The binder covers a mostly helical face of an ABM domain-containing protein from a Flavobacteriaceae bacterium, where a hydrophobic patch lies among charged side chains.

Target sequence: MKKLLLLVFSYVLLSCSQTHSEKTNSSVEETQIINDKDNKDLIVLVEWSINEGSEVGLEEWSDAWAKMVIDSEPLTTGWRFFINEDRSRVTMYESYKTWEGLMHHDKRITEGDLKDRLPEVFARYKFEGVTVLGPVTDELKQFFVDLGFDKAMKDSNDQLIEFDYRTSIGGYTKK

Starting binder: MKEELSELYDEFSEAESEEELEDIEERVEELMEEVQEAMEESEDDSEARAAYRALYNWAAFLLERVRARLRALRAQ

Computed backbone of the complex, before any changes:
């Protein structure tokens, strides 16, 4: 009862603010060019090999997975799959507004509603590498260690995958 | 096997002690042996082998997370 009433009150306050201050008359949202020094976006590249016999329906499954993620995760800004010429390797591109989006996604995988869907992924794919691009902090690194992701997953050669963290040395994004 | 592995995932998310983690490790290892045996016995059934491979890899993912947590605790 009290929690429900508090939520309703908070919603009403937000509505009042919207009716008073919103005066965006443009038919198109204003495009901003963001220098990477000021950009909080995080990109994760997961490198996969494709399990033998899993090529049939791979594109359809991967597209459906990406659609599900992007539709259900407000802070996830992109989910994309790219395949090499001989179709042996896939790069899965994840982008997030901030690292909180990443945290939310990975908690769904480890503790939430996606936990029991991981067999669909592992039926098709095997980890080969992970690269993290953006404002990499000690908190982000510790999060991956706490989940048992960094230095816990193994590649096709049974070697521990160490995450490759890369901080921007320059760039611009249009938003 | 799928239900048991899902329960082991839930137990891991709640585990705090070295003893709890060691118990989960052992049980995941035992499950992986069962899946491996089932996969070997299904050589003539490609759909069954693929399903067991998925279960094996899903279990291996948990196992490595458990082992990483154990290494962290033992390093304290």
């Amino acid at each position: 009862m009290k929690k429900l009433l508090l939520l309703v009150f908070s919603y009403v306050l937000l509505s009042c603010s919207q009716t008073h201050s919103e005066k965006t008359n443009s038919s198109v949202e204003e495009t901003q060019i963001i220098n990477d020094k000021d950009n909080k976006d995080l990109i994760v590249l997961v490198e996969w090999s494709i399990n033998e016999g899993s090529e049939v329906g791979l594109e359809e499954w991967s597209d459906a997975w990406a659609k599900m993620v992007i539709d259900s995760e407000p802070l996830t800004t992109g989910w994309r799959f790219f395949i090499n010429e001989d179709r042996s390797r896939v790069t899965m591109y994840e982008s997030y507004k901030t690292w909180e989006g990443l945290m939310h996604h990975d908690k769904r995988i480890t503790e939430g509603d996606l936990k029991d869907r991981l067999p669909e992924v592992f039926a098709r794919y095997k980890f080969e590498g992970v690269t993290v691009l953006g404002p990499v902090t000690d908190e982000l690194k510790q999060f991956f260690v706490d989940l048992g992701f960094d230095k816990a997953m193994k590649d096709s050669n049974d070697q521990l995958i160490e995450f490759d963290y890369r901080t921007s040395i320059g760039g611009y994004t249009k938003k | 096997m799928k239900e048991e592995l899902s329960e082991l995932y839930d137990e891991f998310s709640e585990a705090e002690s070295e003893e709890e983690l060691e118990d989960i490790e052992e049980r995941v290892e035992e499950l992986m042996e069962e899946v491996q045996e089932a996969m070997e016995e299904s050589e003539d059934d490609s759909e069954a082998r693929a399903a067991y491979r998925a279960l094996y890899n899903w279990a291996a993912f948990l196992l490595e997370r458990v082992r990483a947590r154990l290494r962290a605790l033992r390093a304290q």

Residues numbered above 100 always belong to the target, and every swap is in the binder. The patch includes Leu118, Pro119, Phe122, Phe127, Phe149 and Met153. The binder's third helix lays Trp58 and Phe61 on it, while its first helix meets Glu111, Lys115 and Asp116. All structures and outcomes here come from computation, with no assay behind them. Each mutant is compared with the incumbent, the best design so far.

The first mutant, A54W with R69N, is predicted to be very harmful. The binder's Ala54 sits against Pro119 and Ala123, and its Arg69 hydrogen bonds to the backbone of Asp146. Tryptophan may be too bulky and asparagine too short, but the mutant has no reliable pose in which to check.

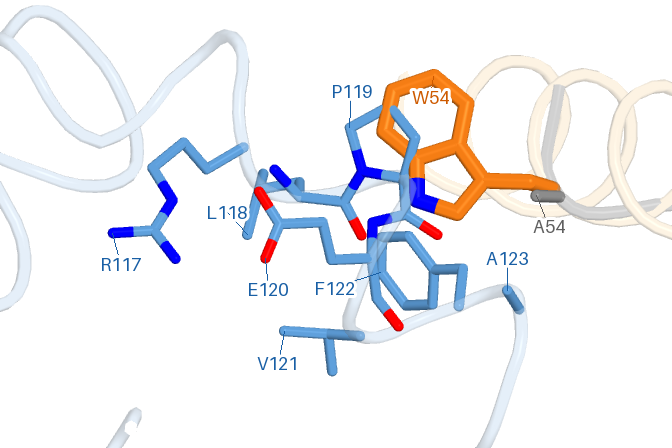
A54W laid onto the earlier pose near Pro119, Phe122 and Ala123, with the old side chain gray, the new one orange and target residues blue. The close-ups each come from a single predicted structure, whose polar contacts are dashed; the text goes by what most predictions agree on, which may be fewer bonds.

With S6Q and R69N, predicted affinity decreases sharply. The binder's Ser6 hydrogen bonds to Lys115 and Asp116, whereas Gln6 only grazes Asp116, and Asn69 hardly reaches Asp146. The binder shifts and loses the salt bridge from its Asp10 to Lys115. Either swap could be responsible.

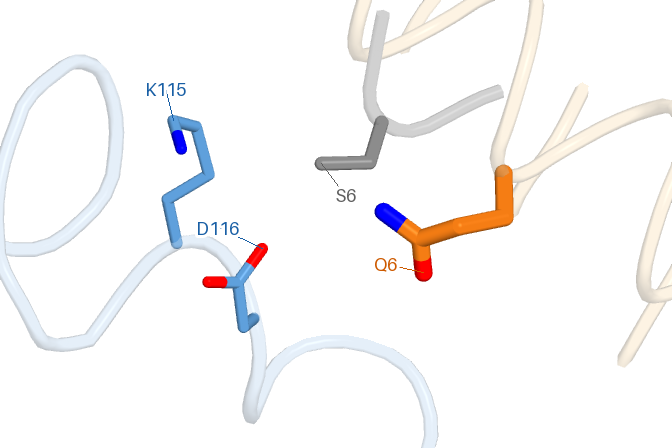
S6Q beside the target's Lys115 and Asp116.

S6W with A54V is expected to hurt badly. Trp6 trades the serine's hydrogen bonds for packing on Asp116 and Pro119, and Val54 keeps Ala123 but loses Pro119. The pose moves and the Asp10 salt bridge breaks, suggesting that added bulk at one or both sites displaces the helices.

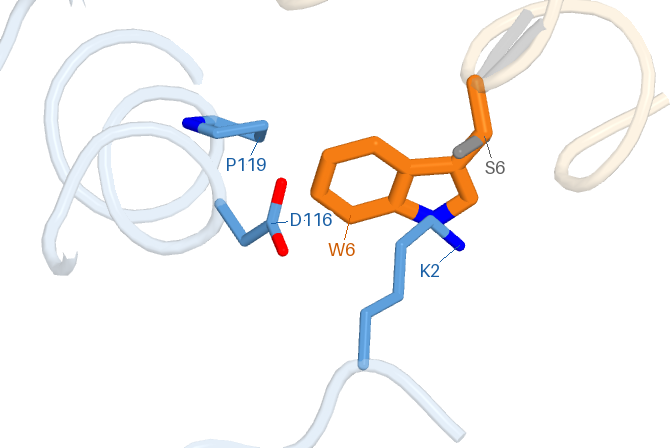
S6W near the target's Asp116 and Pro119, with the old binder laid onto the new pose.

Predicted binding is much weaker for Y9V with W58I. In the incumbent, Tyr9 rests on Lys115 and Trp58 spans Asp116, Leu118, Pro119 and Phe122. Both rings give way to smaller branched side chains, and without a dependable pose their effects cannot be separated.

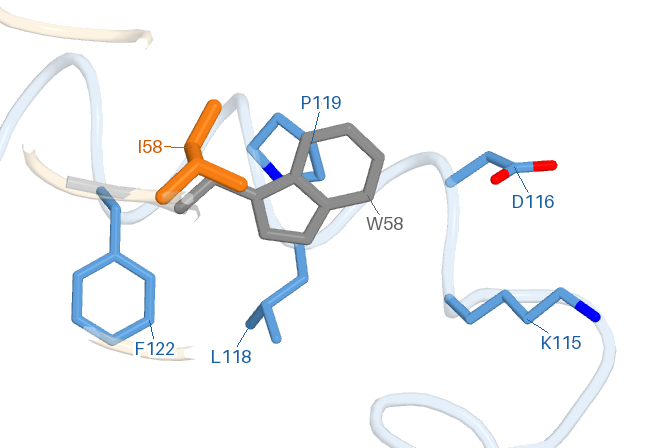
W58I with the target's Asp116, Leu118, Pro119 and Phe122.

F12A with R65Y is predicted to be helpful, and this mutant becomes the incumbent. Binder position 12 has no steady target contact before or after. Arg65 lies on Thr110, Gly148 and Phe149 and hydrogen bonds to the Leu147 backbone; Tyr65 packs on Thr110, Glu111 and Leu147 and hydrogen bonds to Glu111. A ring with a polar tip plausibly suits this partly polar edge, though the swaps are not tested apart. The gain comes even as Ser6 loses its hydrogen bonds.

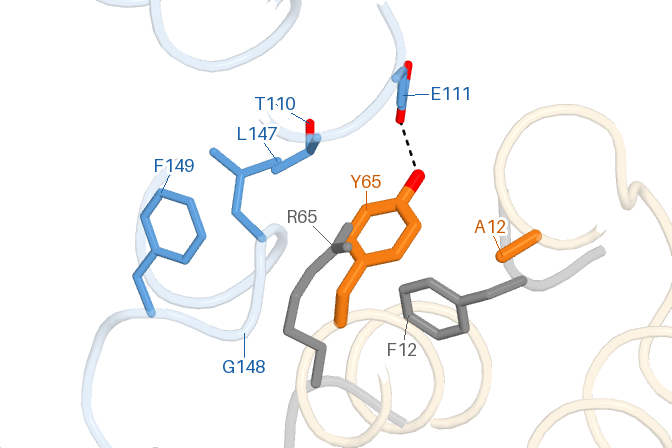
R65Y, made with F12A, among the target's Thr110, Glu111, Leu147 and Phe149.

For S13Y with W58A, predicted affinity decreases. Tyr13 packs on and hydrogen bonds to Thr110 and Glu111, where serine merely rests on Glu111. Ala58, however, gives up Leu118 and Phe122, touching Pro119 and Ala123 instead. The pose shifts and the binder's Phe61 leaves Ile109 and Leu118, so the new polar contacts apparently do not repay the lost packing.

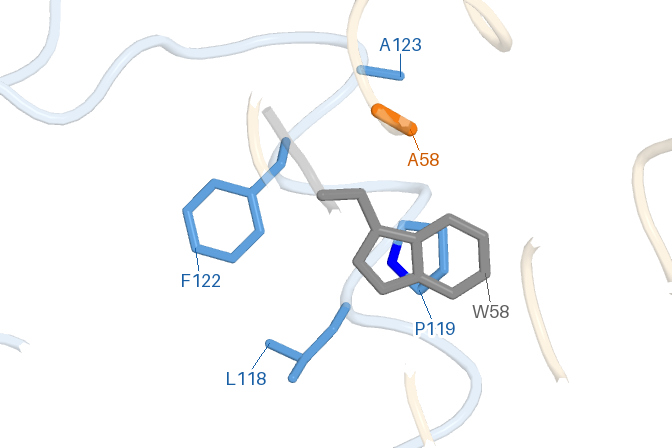
W58A with the target's Leu118, Pro119, Phe122 and Ala123.

N57M with F61V is predicted to be strongly harmful. The binder's Asn57 only brushes the target, but its Phe61 nestles among Ile109, Leu118, Phe122, Phe149 and Met153. Valine probably cannot fill that space, though no trustworthy pose emerges to show it.

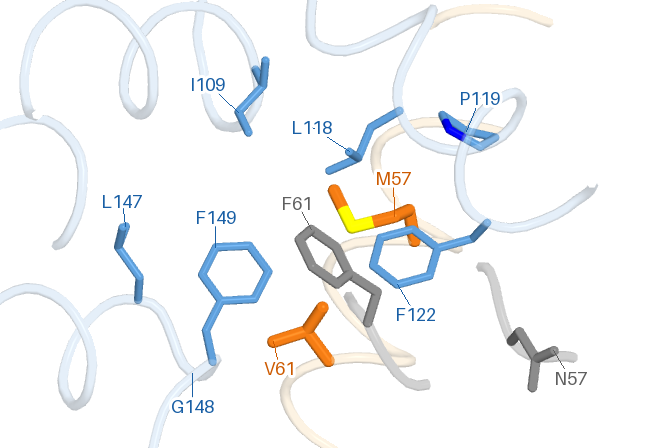
F61V, made with N57M, near the target's Ile109, Leu118, Phe122 and Phe149.

K2R with F61Y is expected to hurt severely. The binder's Lys2 scarcely meets Pro119, and arginine preserves its charge. Suspicion therefore falls on Tyr61, which would bring a hydroxyl into hydrophobic surroundings. The pose is too uncertain to confirm this.

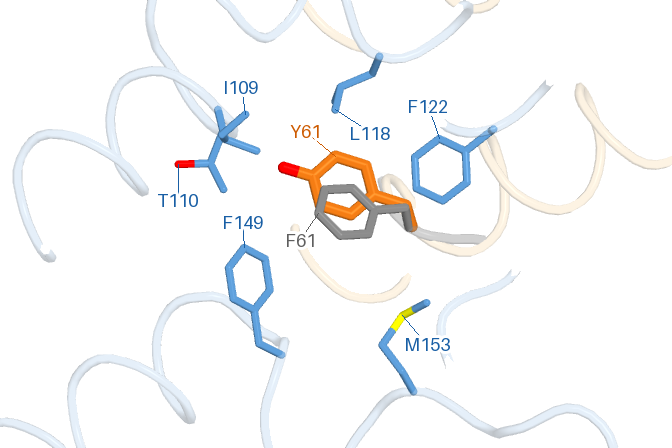
F61Y laid onto the earlier pose, among the target's Leu118, Phe122, Phe149 and Met153.

Pairing A50R with A54G makes predicted binding far weaker. Ala50 lightly touches the target's Glu52, while Arg50 comes close to Arg124, a like charge. Position 54 makes only glancing contact as either alanine or glycine. The binder shifts, taking its Tyr9 off Leu118 and its Phe61 off Ile109. Repulsion may contribute in this pose, as may glycine's flexibility.

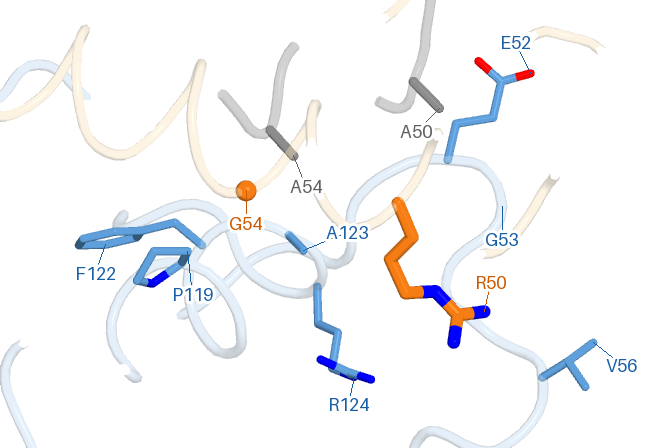
A54G and A50R near the target's Glu52, Pro119, Ala123 and Arg124.

With W58T and A72K, predicted affinity increases, and both swaps join the incumbent. Thr58 keeps Pro119 but releases Leu118 and Phe122. Ala72 has no steady partner, whereas Lys72 packs on Asp146 and forms a salt bridge with it. In the binder, Ser6 regains Asp116 and Phe61 reaches Phe127. The new charge pair is a plausible source of the gain, and the large ring at 58 is evidently dispensable in this combination.

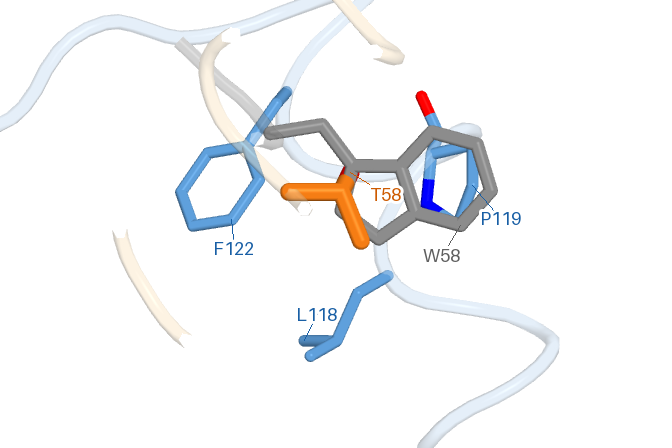
W58T beside the target's Leu118, Pro119 and Phe122.

K2F with A50R is predicted to be harmless, with no clear gain, so the incumbent stays. Neither original residue has a steady target contact. Phe2 now packs on Pro119, and Arg50 skims the loop around the target's Glu52. Arginine is tolerated here, with no close approach to Arg124.

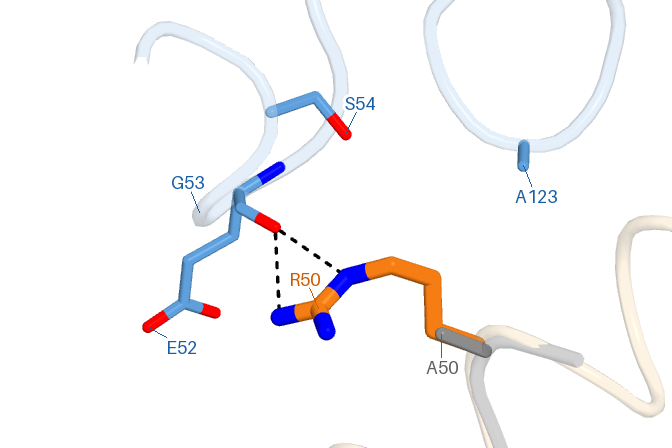
A50R near the target's Glu52, Gly53, Ser54 and Ala123.

A50R with A51E leaves predicted binding about the same, and neither swap is kept. Arg50 just brushes the target's Glu52, and binder position 51 stays clear of the target as alanine or glutamate. These charges seem too peripheral to matter.

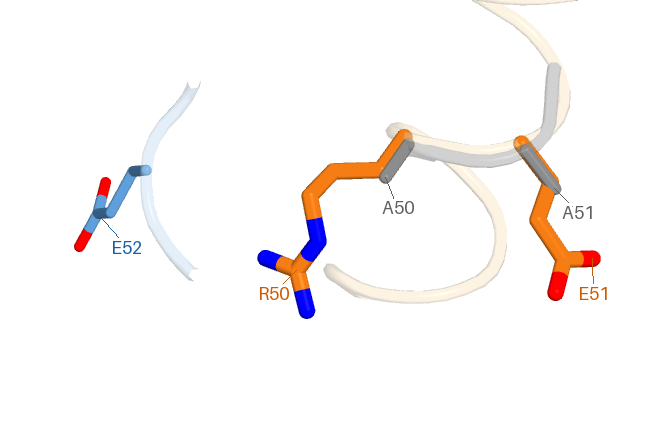
A50R, made with A51E, near the target's Glu52.

For A54I with F61L, predicted affinity decreases steeply, and no credible pose remains. Isoleucine may crowd Pro119 and Ala123, where the binder's Ala54 fits. Leucine is hydrophobic but lacks the flat ring that Phe61 sets among Phe122, Phe127 and Phe149. Either could account for the loss.

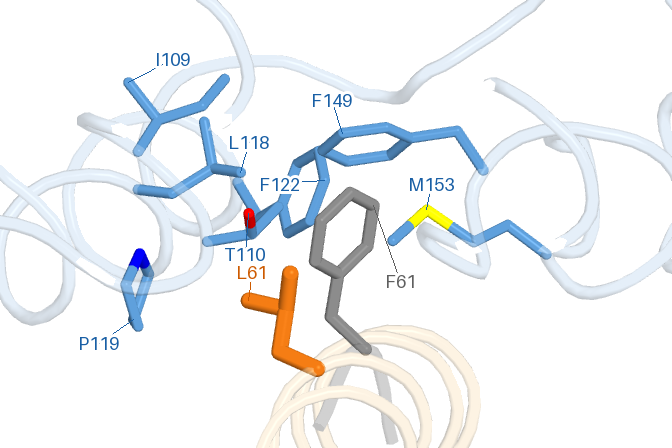
F61L among the target's Leu118, Phe122, Phe149 and Met153.

T58F with E64D is expected to hurt considerably. Phe58 packs on Pro119 as threonine does, gaining no partner for its extra size. The binder's Glu64 lies along Lys151 and Ala152, but the shorter Asp64 forms a salt bridge with Lys126 in a shifted pose. Ser6 loses Asp116 and Ser13 loses Glu111, so the new bridge appears to come at the first helix's expense.

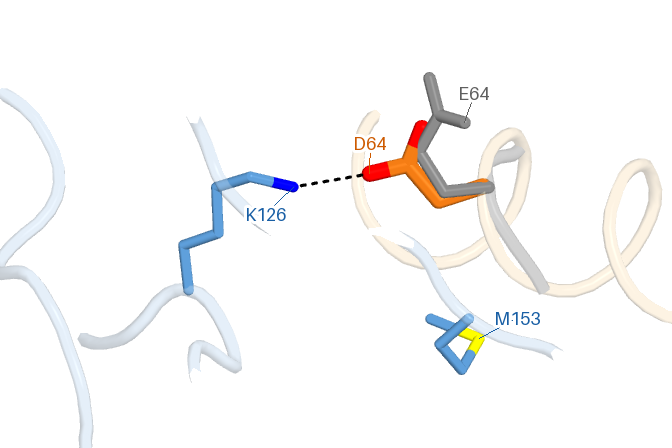
E64D with the target's Lys126 and Met153, the old binder laid onto the new pose.

Predicted binding is much weaker with T58D and F61W. Aspartate would put a charge where Thr58 meets the nonpolar Pro119, and tryptophan may overfill the space around Phe61. Both explanations are tentative, since the mutant finds no convincing pose.

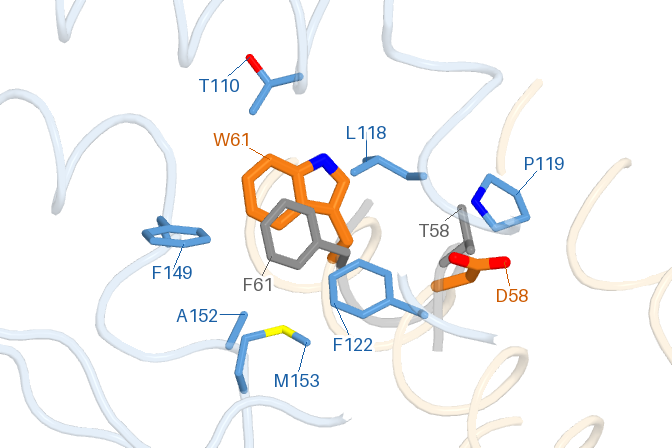
F61W and T58D near the target's Leu118, Pro119, Phe122 and Phe149.

Y9L with A54G is predicted to be helpful and gives a new incumbent. Leu9 stays on Lys115 but drops the tyrosine's contact with Leu118, and Gly54 only grazes Pro119 and Ala123, where alanine packs. The binder's Arg53 now rests on the target's Asn51 and hydrogen bonds to the Ala123 backbone. Glycine may make room for this, but it also appears in the unfavorable earlier pairing with A50R, so any benefit seems to depend on context.

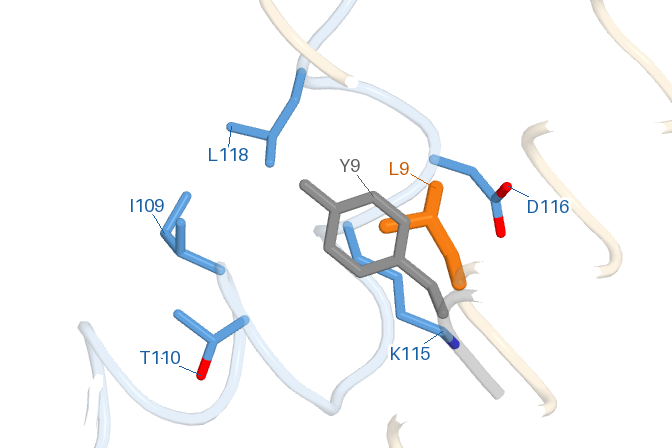
Y9L near the target's Lys115, Asp116 and Leu118.

F61I with R71N is predicted to be very harmful. Ile61 retains Phe122 and Met153 but loses Leu118, Phe127, Phe149 and Ala152. Asn71 has no steady contact, whereas Arg71 packs on Lys151. The binder's Glu64 also leaves Lys151, and its Tyr65 leaves Thr110. The smaller side chains appear to loosen both the center and the rim.

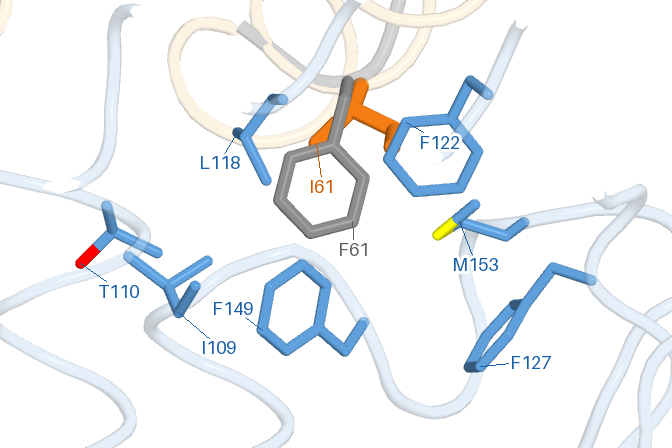
F61I among the target's Leu118, Phe122, Phe127, Phe149 and Met153.

With L5E and E64Y, predicted affinity decreases greatly. Leu5 only skims Pro119, and Glu5 has no steady partner. Tyr64 keeps Ala152 but exchanges Lys151 for Leu147. The binder shifts, pulling its Phe61 from Phe127 and Ala152 and its Arg71 from Lys151, perhaps to accommodate the new ring.

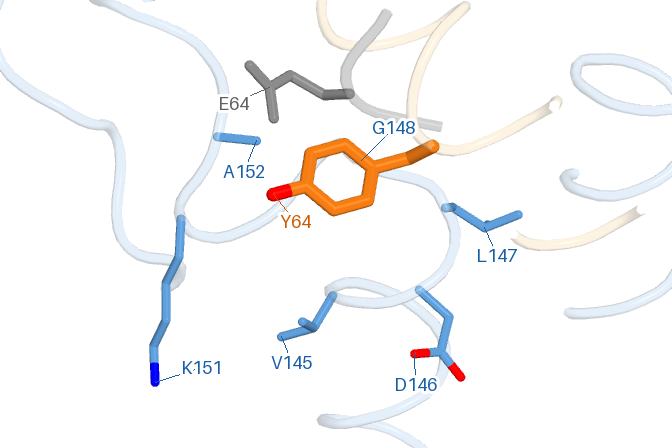
E64Y near the target's Leu147, Lys151 and Ala152.

The best design overall carries Y9L, F12A, A54G, W58T, R65Y and A72K. Its predicted binding is far stronger than that of the starting binder, and its interface is modelled with confidence.

Final binder: MKEELSELLDEASEAESEEELEDIEERVEELMEEVQEAMEESEDDSEARAAYRGLYNTAAFLLEYVRARLRKLRAQ

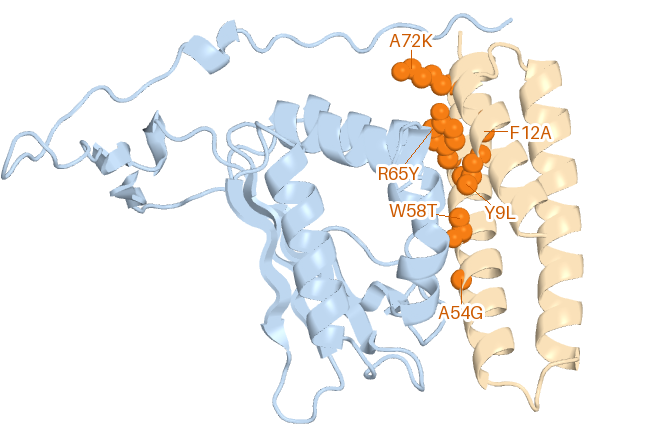
The final complex, with the target pale blue, the binder pale orange and side chains that differ from the start as orange spheres.

The predictions favor a binder centered on phenylalanine at 61, packed among Leu118, Phe122, Phe127, Phe149, Ala152 and Met153. Every mutant replacing it, whether with valine, leucine, isoleucine, tyrosine or tryptophan, is predicted to bind far more weakly. Nearby, they favor glycine or alanine at 54 over anything larger, and accept threonine at 58 against Leu118 and Pro119.

Around this center, the favored binder side chains are tyrosine at 65 for Thr110 and Glu111, lysine at 72 for Asp146, glutamate at 64 and arginine at 71 along Lys151, and arginine at 53 for the Ala123 backbone. On the first helix, they are serine at 6 for Asp116, with leucine at 9 and aspartate at 10 for Lys115. Binder positions 2, 50 and 51 can vary with little predicted effect.

The predictions argue against enlarging position 6, putting aspartate at 58, shortening the arginines at 69 and 71, and gaining a rim contact at the cost of the overall pose. Because all swaps come in pairs, these single-position preferences remain inferences.